Questions at a Two-Helix Interface: Fitting a Minibinder to a MarR-Type Domain

How does a small protein hold a surface that is greasy in some places and charged in others? The target is a HTH marR-type domain-containing protein from Bacillales, a member of a family best known for DNA-binding transcription regulators. The site offers hydrophobic side chains for packing, but histidines and arginines sit among them, and those want polar or acidic partners. A binder has to satisfy both kinds of neighbor at once. Every structure and every binding outcome described here was computed; none was measured in a laboratory.

Target sequence: MNDENTVAHKLMIALRQLHRAQWQRSSEGNKPSEMTLMLSIGRHMKFKKEGPKVSEISRYLGLTPPTVTQLINSLEAKSMVERQADPTDRRVVRVLLTEQGKAVTRRAMVHRDASLQKLVEYLGEEESNQLADLLLKVHQFAQENPPPDLDRLQMNGDEKLD

Starting binder, 63 residues: MLSKAERELQYIRRVYPKVEAREKKARASGSPEDQKLADELEFHLYLMAFQKAFAENKLIFED

Predicted starting complex, target first:
Amino acid sequence: MNDENTVAHKLMIALRQLHRAQWQRSSEGNKPSEMTLMLSIGRHMKFKKEGPKVSEISRYLGLTPPTVTQLINSLEAKSMVERQADPTDRRVVRVLLTEQGKAVTRRAMVHRDASLQKLVEYLGEEESNQLADLLLKVHQFAQENPPPDLDRLQMNGDEKLD
Amino acid sequence: MLSKAERELQYIRRVYPKVEAREKKARASGSPEDQKLADELEFHLYLMAFQKAFAENKLIFED
């Protein structure tokens, strides 16, 4: 019923709710969405004028090539992306957003920006700036304070053999 | 070469499931030490979810 229950408890509740809102079940929350893939392709095309290679997508998102191929197949079936042979090496496949894919991603970003503006209006500009600064500090804290080394937590003698 | 955001995302994707599994194991235990560990790991799961969201946002919307 003291300061521990007031501040730390409120932070724990807030973090838990944020986690639930952003991190769904493990099968979905640990994998990028089709929208995430489309946005990454669009960003690559914006700076490189050509679509990324499948191998670049795989490394970029930390996904296996079969997983990337499955996502691309799904998006291609929806006419959101298209495959194109690399002009210098026809064995290489590049992935581009179609005009429909570009429109969908642009609309998603406009919607996100509008939603953020509503949040700023709700909180107020000063409070929104403070929140943004604090979220950046939380990110830095998380980077500096990783979870315990699970291999060391299981040390009963056999872990040192590794 | 991987950017800082790419390295962070790869780390989270590798480590989060391990921490989650250990948290569940500790939570299932009747030991007070394991309940304390489960609370600590649960907190880190929340922080790693936040790191993942941050890294993905940077890879998608920022240079």

The binder presents two helices. In the starting model, helix 1 sets E8 against the target's H139 and Q143, and Y16 against the target's H19 and W23. Helix 2 places F43, Y46, L47, F50 and F54 along the target's helices, with E42 facing the target's R16. Near the binder's C-terminus, I60 and F61 meet T36, L39, M109 and R112 of the target. The template is the best design so far, and each variant is compared with it. The starting design is the first template.

1. Q: F61, near the end of binder helix 2, packs on the target's M109 and R112. Does the substitution F61Y reduce the binder's predicted affinity for the target?
A: No, it leaves it about as it was, and the template stays. Y61 gains a hydrogen bond to the target's R112 and still packs on it, but the packing on M109 is gone. The polar gain and the hydrophobic loss may roughly cancel.

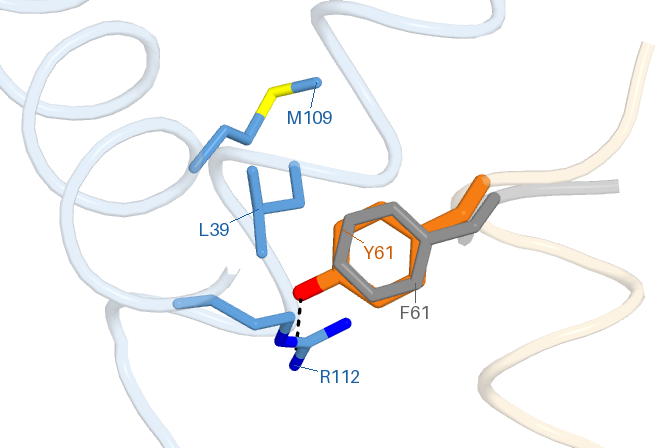
Close-up of F61Y, with the old side chain in gray, the new one in orange and the target's L39, M109 and R112 in blue. Here and below, any dashes link polar atoms that lie close in one sampled model; the text follows the consensus of the predictions, so the two can differ.

2. Q: H44 on binder helix 2 packs on the target's P147, in a proline-rich loop. Does predicted binding rise after H44F?
A: No, it stays flat, and the template is unchanged. F44 spreads over P146, P147 and P148 of the target, as a larger aromatic ring might. Elsewhere, the binder's K52 loses its hydrogen bond to the backbone of the target's G29. The wider packing brings no clear predicted gain.

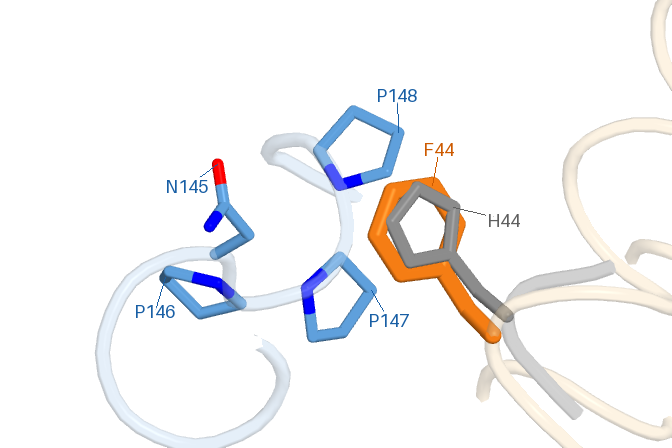
Close-up of H44F beside the target's N145, P146, P147 and P148.

3. Q: V19 on binder helix 1 packs on the target's P147 and L150. Would V19I help or hurt the modelled interaction with the target?
A: Neither, really; the two designs rank about the same and the template stays. I19 touches the same two target residues. The K52 hydrogen bond to the target's G29 backbone is lost here too. Isoleucine is only slightly larger than valine and equally hydrophobic, which probably explains the small effect.

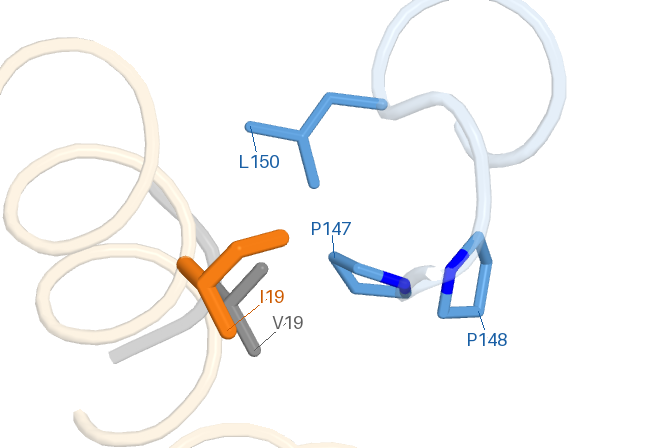
Close-up of V19I beside the target's P147, P148 and L150.

4. Q: Position 44 again, now with a polar side chain in place of the histidine. True or false: the H44Q variant is predicted to outperform the template in binding the target.
A: False, the two roughly tie, so the template carries on. Q44 keeps the packing on the target's P147 and adds a hydrogen bond to the backbone of N145, while K52 again loses its bond to the G29 backbone. Polar and aromatic side chains both seem acceptable at this position.

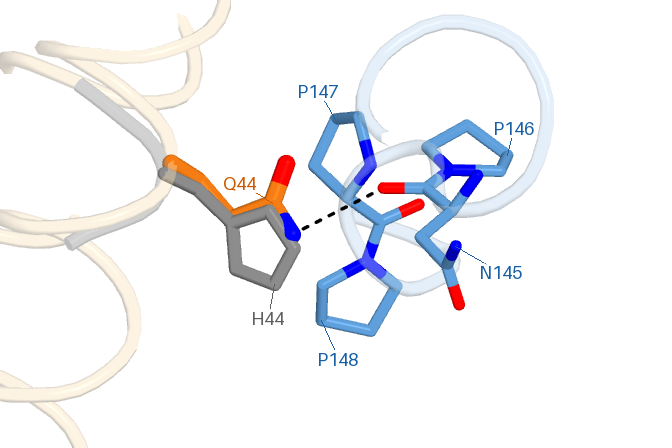
Close-up of H44Q beside the target's N145, P146, P147 and P148.

5. Q: Three substitutions come together: E6D on helix 1, and F43Y and F54D on helix 2. In the template, E6 packs on the target's Y60, F43 on M12, L15 and F141, and F54 on L136 and H139. Is predicted binding to the target preserved, improved or reduced?
A: Reduced, and by a wide margin; the template stays. The model no longer places this variant reliably on the site, so its new contacts can't be read. A charged aspartate where F54 met a hydrophobic surface is a plausible problem, but the three changes can't be separated.

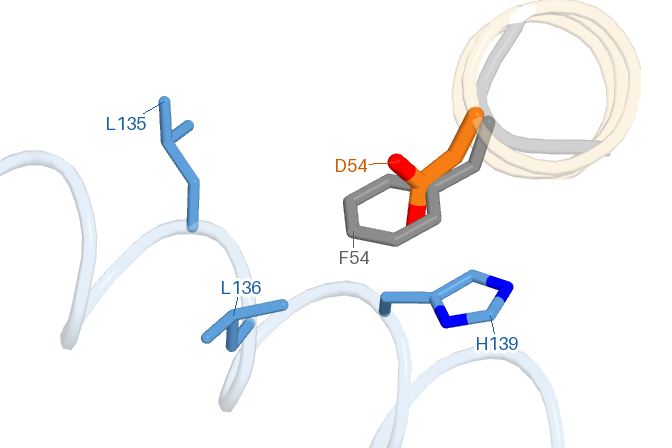
Close-up of F54D, with the variant laid onto the template's pose, beside the target's L135, L136 and H139.

6. Q: I need a binder predicted to be at least as good as the template. Does the variant with E6I, Y16W and L59D clear that bar?
A: No, it falls far short, and the template is kept. I6 still packs on the target's Y60. W16 packs on H19 but loses the hydrogen bond Y16 made to it, along with the packing on W23. D59, like L59, makes only marginal contact. R13 and K52 also lose hydrogen bonds to the target's backbone, and K52 its packing on N30. Tryptophan has no hydroxyl to replace tyrosine's, which may contribute, though the trio hides each share.

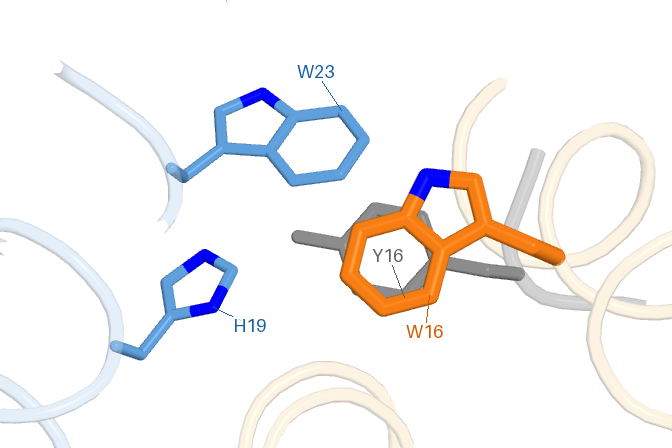
Close-up of Y16W beside the target's H19 and W23.

7. Q: Y11D on helix 1 joins E42N and F43L on helix 2. Y11 only grazes the target's P146 and P147, whereas E42 forms a salt bridge with R16. Does this variant reduce the predicted affinity for the target?
A: Yes, it reduces it, and the template remains. D11 and N42 have no steady contact with the target. L43 keeps M12 but loses L15 and F141. R13 and K52 lose the same contacts as in the previous variant. Asparagine carries no charge to pair with the target's R16, a likely part of the loss, but the blame can't be divided.

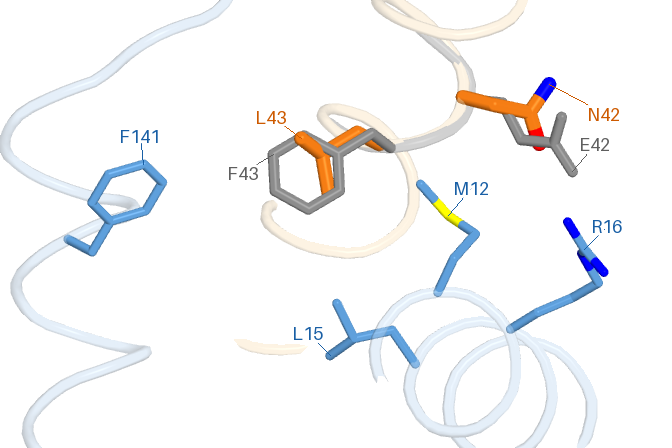
Close-up of F43L and E42N beside the target's M12, L15, R16 and F141.

8. Q: Y46 on helix 2 packs on the target's M12, L15, R16 and H19 and hydrogen-bonds to R16. Does predicted binding rise after Y46V?
A: No, it stays about level, so the template holds. V46 keeps only L15 and H19, and the hydrogen bond to R16 is gone. So many lost contacts would suggest a penalty, yet none is predicted, and the contacts don't explain why.

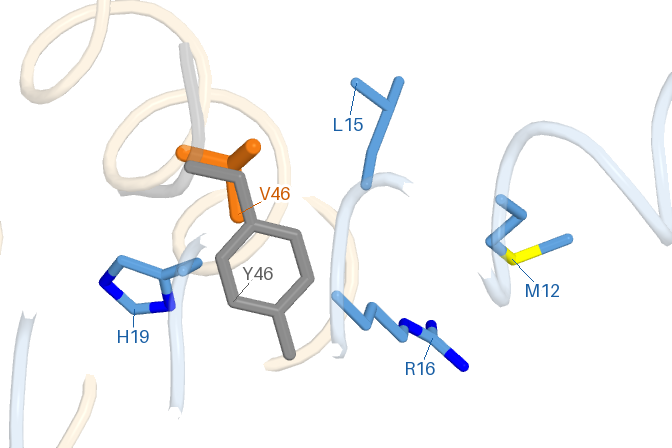
Close-up of Y46V beside the target's M12, L15, R16 and H19.

9. Q: L45M, L59K and I60V all fall on helix 2. L45 and L59 make slight contact with the target, while I60 packs on T36 and L39. Would the trio help or hurt the modelled interaction?
A: Hurt, badly; the template stays. K59 now packs on the target's Y60, and M45 changes little. V60 loses T36 and L39 and only grazes R43. The R13 and K52 contacts are lost as well. Valine's shorter side chain may leave that hydrophobic patch underfilled, but I60V was not tested alone.

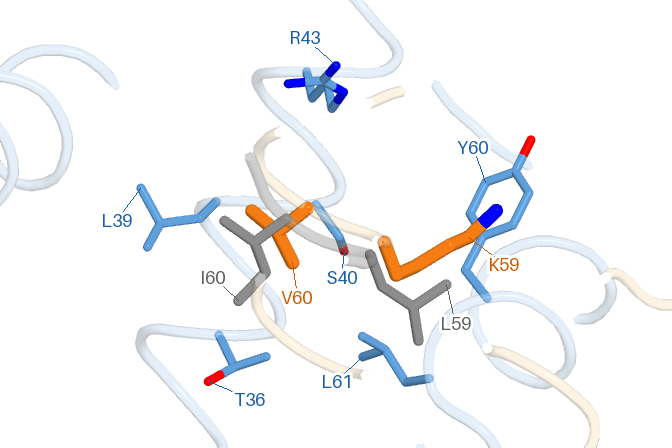
Close-up of I60V and L59K beside the target's T36, L39, S40, R43, Y60 and L61.

10. Q: E20N sits on helix 1, with L37W and L47Q on helix 2. E20 has no steady target contact, L37 grazes L153, and L47 packs on F141 and A142. True or false: this variant is predicted to outperform the template.
A: False, it does far worse, and the template is retained. The binder has no dependable modelled placement, so none of the new side chains can be assigned contacts. Polar glutamine is a poor match for the hydrophobic surface L47 covered, which may matter, but the three effects are tangled together.

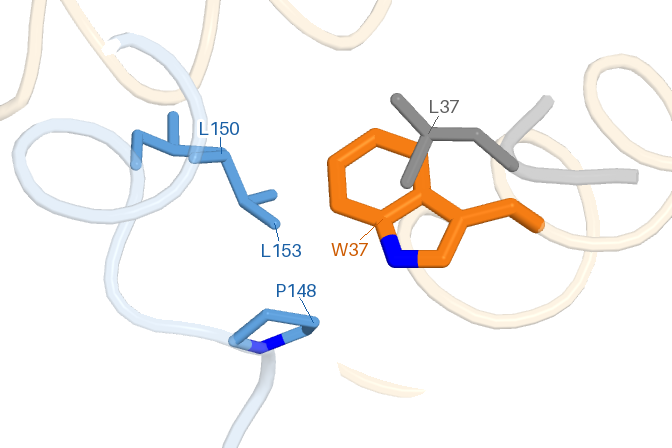
Close-up of L37W, with the variant laid onto the template's pose, beside the target's P148, L150 and L153.

11. Q: E42 packs on the target's M12 and forms a salt bridge with R16. With E42F as the only change, is predicted binding preserved, improved or reduced?
A: Reduced, so the template stays. F42 packs on R16, but the salt bridge and the contact with M12 are gone. A neutral ring can't replace the charge pairing with arginine, which is the likeliest reason for the drop.

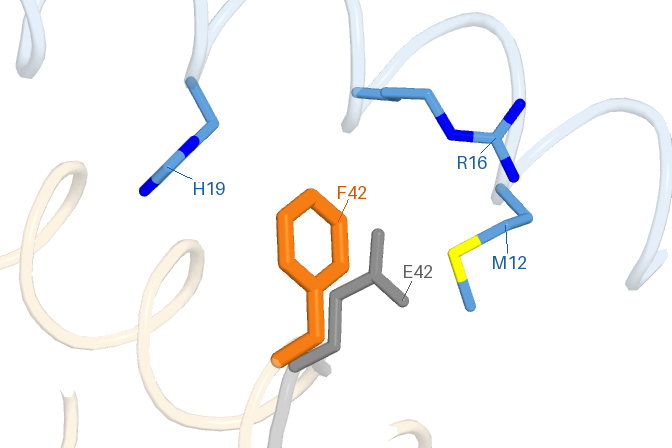
Close-up of E42F beside the target's M12, R16 and H19.

12. Q: E20 on helix 1 has no steady contact with the target. I need a binder predicted to match the template or better. Does the E20A variant clear that bar?
A: No, it falls far short, and the template is unchanged. The modelled placement on the target is no longer trustworthy. Since E20 was not touching the target steadily, the contacts don't explain so large a loss. A residue can matter to a prediction without being a visible part of the interface.

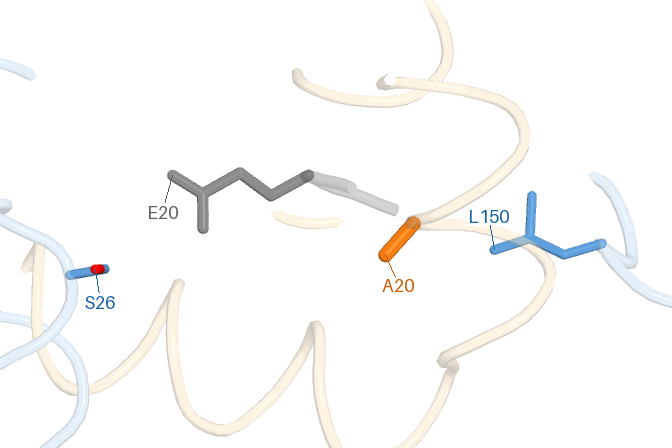
Close-up of E20A, with the variant laid onto the template's pose, beside the target's S26 and L150.

13. Q: E8W and E20T on helix 1 come with A53D on helix 2. E8 hydrogen-bonds to the target's H139 and Q143 and packs on both; A53 grazes Q22. Does this variant reduce the predicted affinity?
A: Yes, by a large amount, and the template stays. W8 packs on Q143 only, with both hydrogen bonds lost. T20 makes no steady contact, while D53 gains a hydrogen bond to Q22. R13 and K52 lose their bonds to the target's backbone, and A49 its packing on H19. Losing E8's negative charge beside a histidine may be costly, but two other changes share the result.

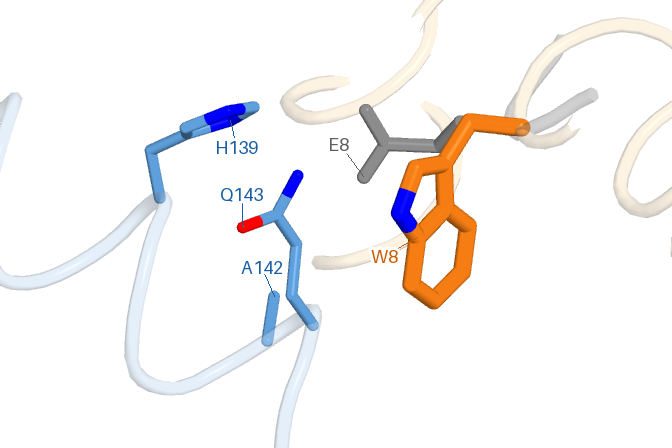
Close-up of E8W beside the target's H139, A142 and Q143.

14. Q: E56 on helix 2 has no steady target contact. Does predicted binding rise after E56I?
A: Yes, it rises, and this variant becomes the new template. I56 only grazes the target's T36, and K52 loses its hydrogen bond to the G29 backbone. Such a slight new contact hardly accounts for the gain, so the cause stays open.

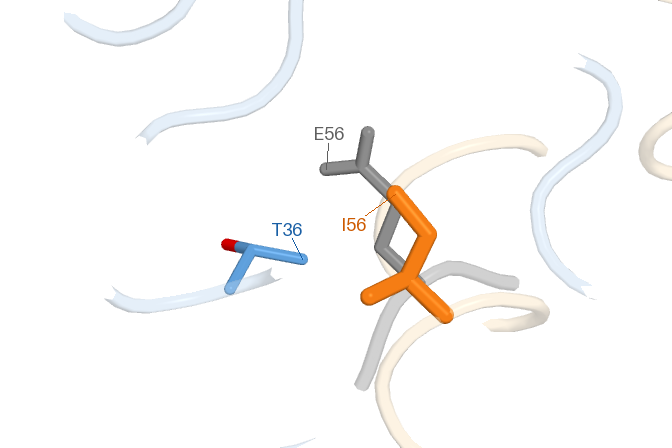
Close-up of E56I beside the target's T36.

15. Q: On the new template, I12V on helix 1 joins H44F and A49S on helix 2. I12 has no steady target contact, H44 now packs on P147 and hydrogen-bonds to the N145 backbone, and A49 packs on H19. Would the trio help or hurt the modelled interaction?
A: Help; it ranks better and becomes the template. F44 packs on the target's P146, P147 and P148 but gives up the N145 bond. V12 still has no steady contact, S49 only grazes H19, and L41 loses P148. Broader aromatic packing on the prolines may contribute, yet H44F alone brought no clear gain earlier, so the credit stays shared.

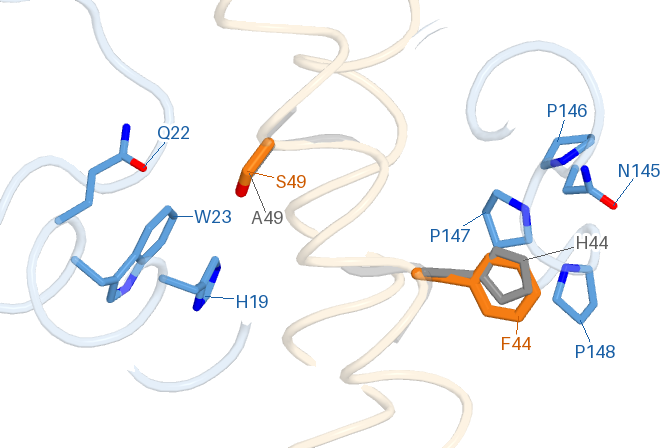
Close-up of H44F and A49S beside the target's H19, Q22, W23, N145, P146, P147 and P148.

16. Q: E8R and R22V on helix 1 are combined with F54L on helix 2. R22 packs on the target's L150, and F54 on L136 and H139. True or false: this variant is predicted to outperform the updated template.
A: False, it is far worse, and the template stays. R8 packs on Q143 without E8's hydrogen bonds. V22 reaches L150, M155 and L161, while L54 keeps only H139. Q10 and R13 lose bonds to the target's backbone, and Y16 loses W23. E8R reverses a charge beside H139, a plausible but unisolated cause.

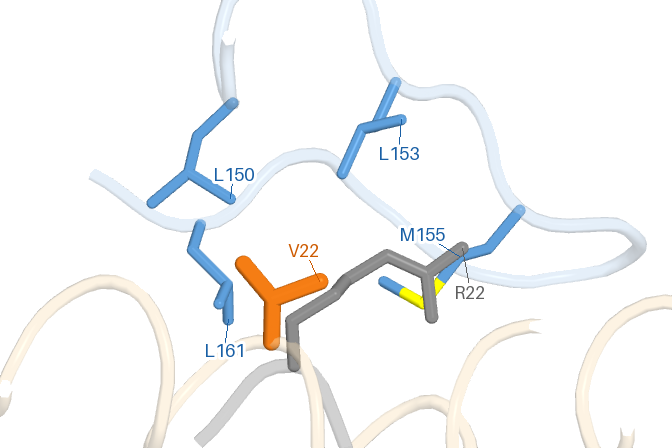
Close-up of R22V beside the target's L150, L153, M155 and L161.

17. Q: With E8N as the only change, is predicted binding to the target preserved, improved or reduced?
A: Reduced, and the template is kept. N8 only grazes the target's Q143, and E8's hydrogen bonds to H139 and Q143 are gone. E42 gains packing on M12. Asparagine is shorter than glutamate and uncharged, and either difference could explain the loss.

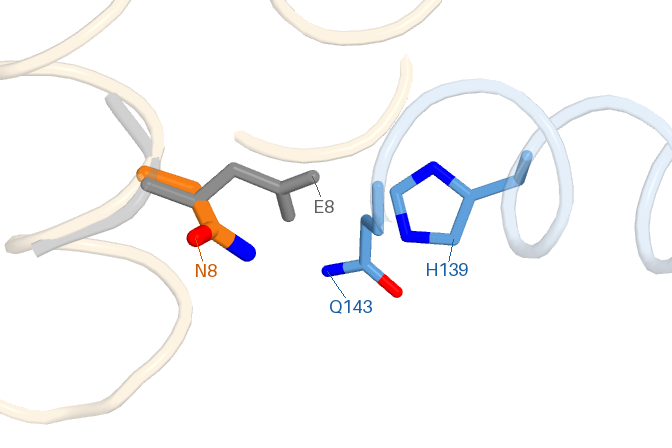
Close-up of E8N beside the target's H139 and Q143.

18. Q: E6D and E8L on helix 1 come with F43I on helix 2, where F43 packs on the target's M12 and F141. I need a binder predicted to be no worse than the template. Does this one clear that bar?
A: No, it falls well short, so the template stays. D6 gains a salt bridge with the target's R59, and Q51 a hydrogen bond to the A142 backbone. Against that, L8 only grazes H139, I43 loses F141, L9 loses L61, and Q10 and R13 lose backbone bonds. Leucine can't supply E8's hydrogen bonds, a likely factor within an inseparable trio.

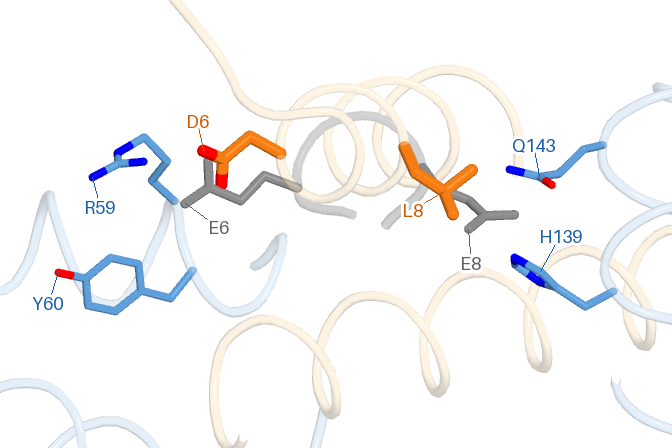
Close-up of E8L and E6D beside the target's R59, Y60, H139 and Q143.

19. Q: Histidine is polar and can form hydrogen bonds. Does E8H alone reduce the binder's predicted affinity for the target?
A: Yes, it reduces it greatly, and the template stands. H8 keeps the hydrogen bond to and packing on the target's Q143 but loses H139 entirely, while F43 gains L15. Histidine lacks glutamate's negative charge, which may be what suits a position beside H139.

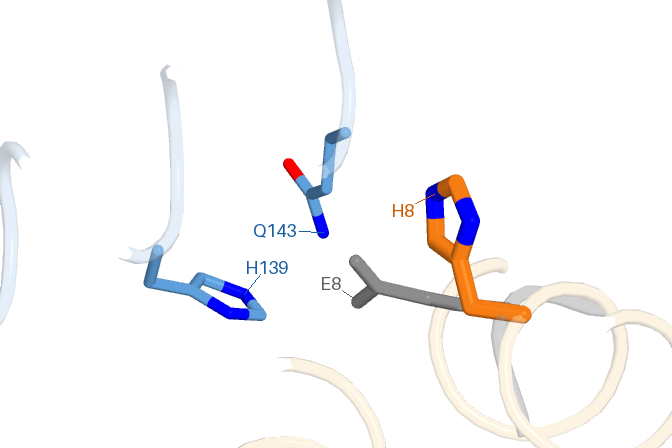
Close-up of E8H beside the target's H139 and Q143.

The best design overall is the variant with I12V, H44F and A49S added to E56I. It is predicted to bind better than the starting design, with a confidently modelled interface.

Final binder: MLSKAERELQYVRRVYPKVEAREKKARASGSPEDQKLADELEFFLYLMSFQKAFAINKLIFED

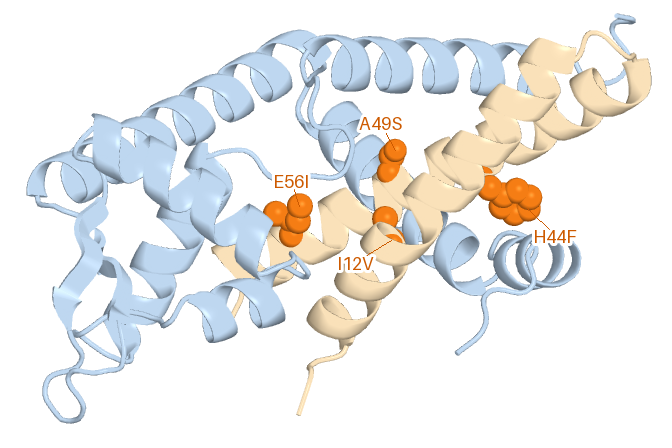
The whole final complex, with the target in pale blue, the binder in pale orange and the side chains that differ from the start as orange spheres.

What, then, does this target want from a binder? The predictions favor glutamate at binder position 8, facing H139 and Q143. Asparagine and histidine each lose on their own, and tryptophan, arginine and leucine lose in combinations. They also favor glutamate at 42, opposite the target's R16: phenylalanine alone is worse, and asparagine sits in a losing trio. E20 is best left alone, although its importance isn't explained by contacts.

Hydrophobic side chains carry much of the remaining surface. F43, L47, F54 and I60 pack on it in the final model, and their replacements appear only in losing combinations, so caution there is sensible but unproven. The same doubt covers Y16. Position 44 is more forgiving: histidine, glutamine and phenylalanine perform alike when swapped singly, and phenylalanine, which covers the proline loop, is in the final design. V19I, F61Y and Y46V are also tolerated in the starting design. Isoleucine at 56 is the one single substitution predicted to help.

What to avoid is removing the acids at 8 and 42, or assuming that a residue without contacts is free to change. A new contact is no guarantee either: several losing variants gained one while giving up others.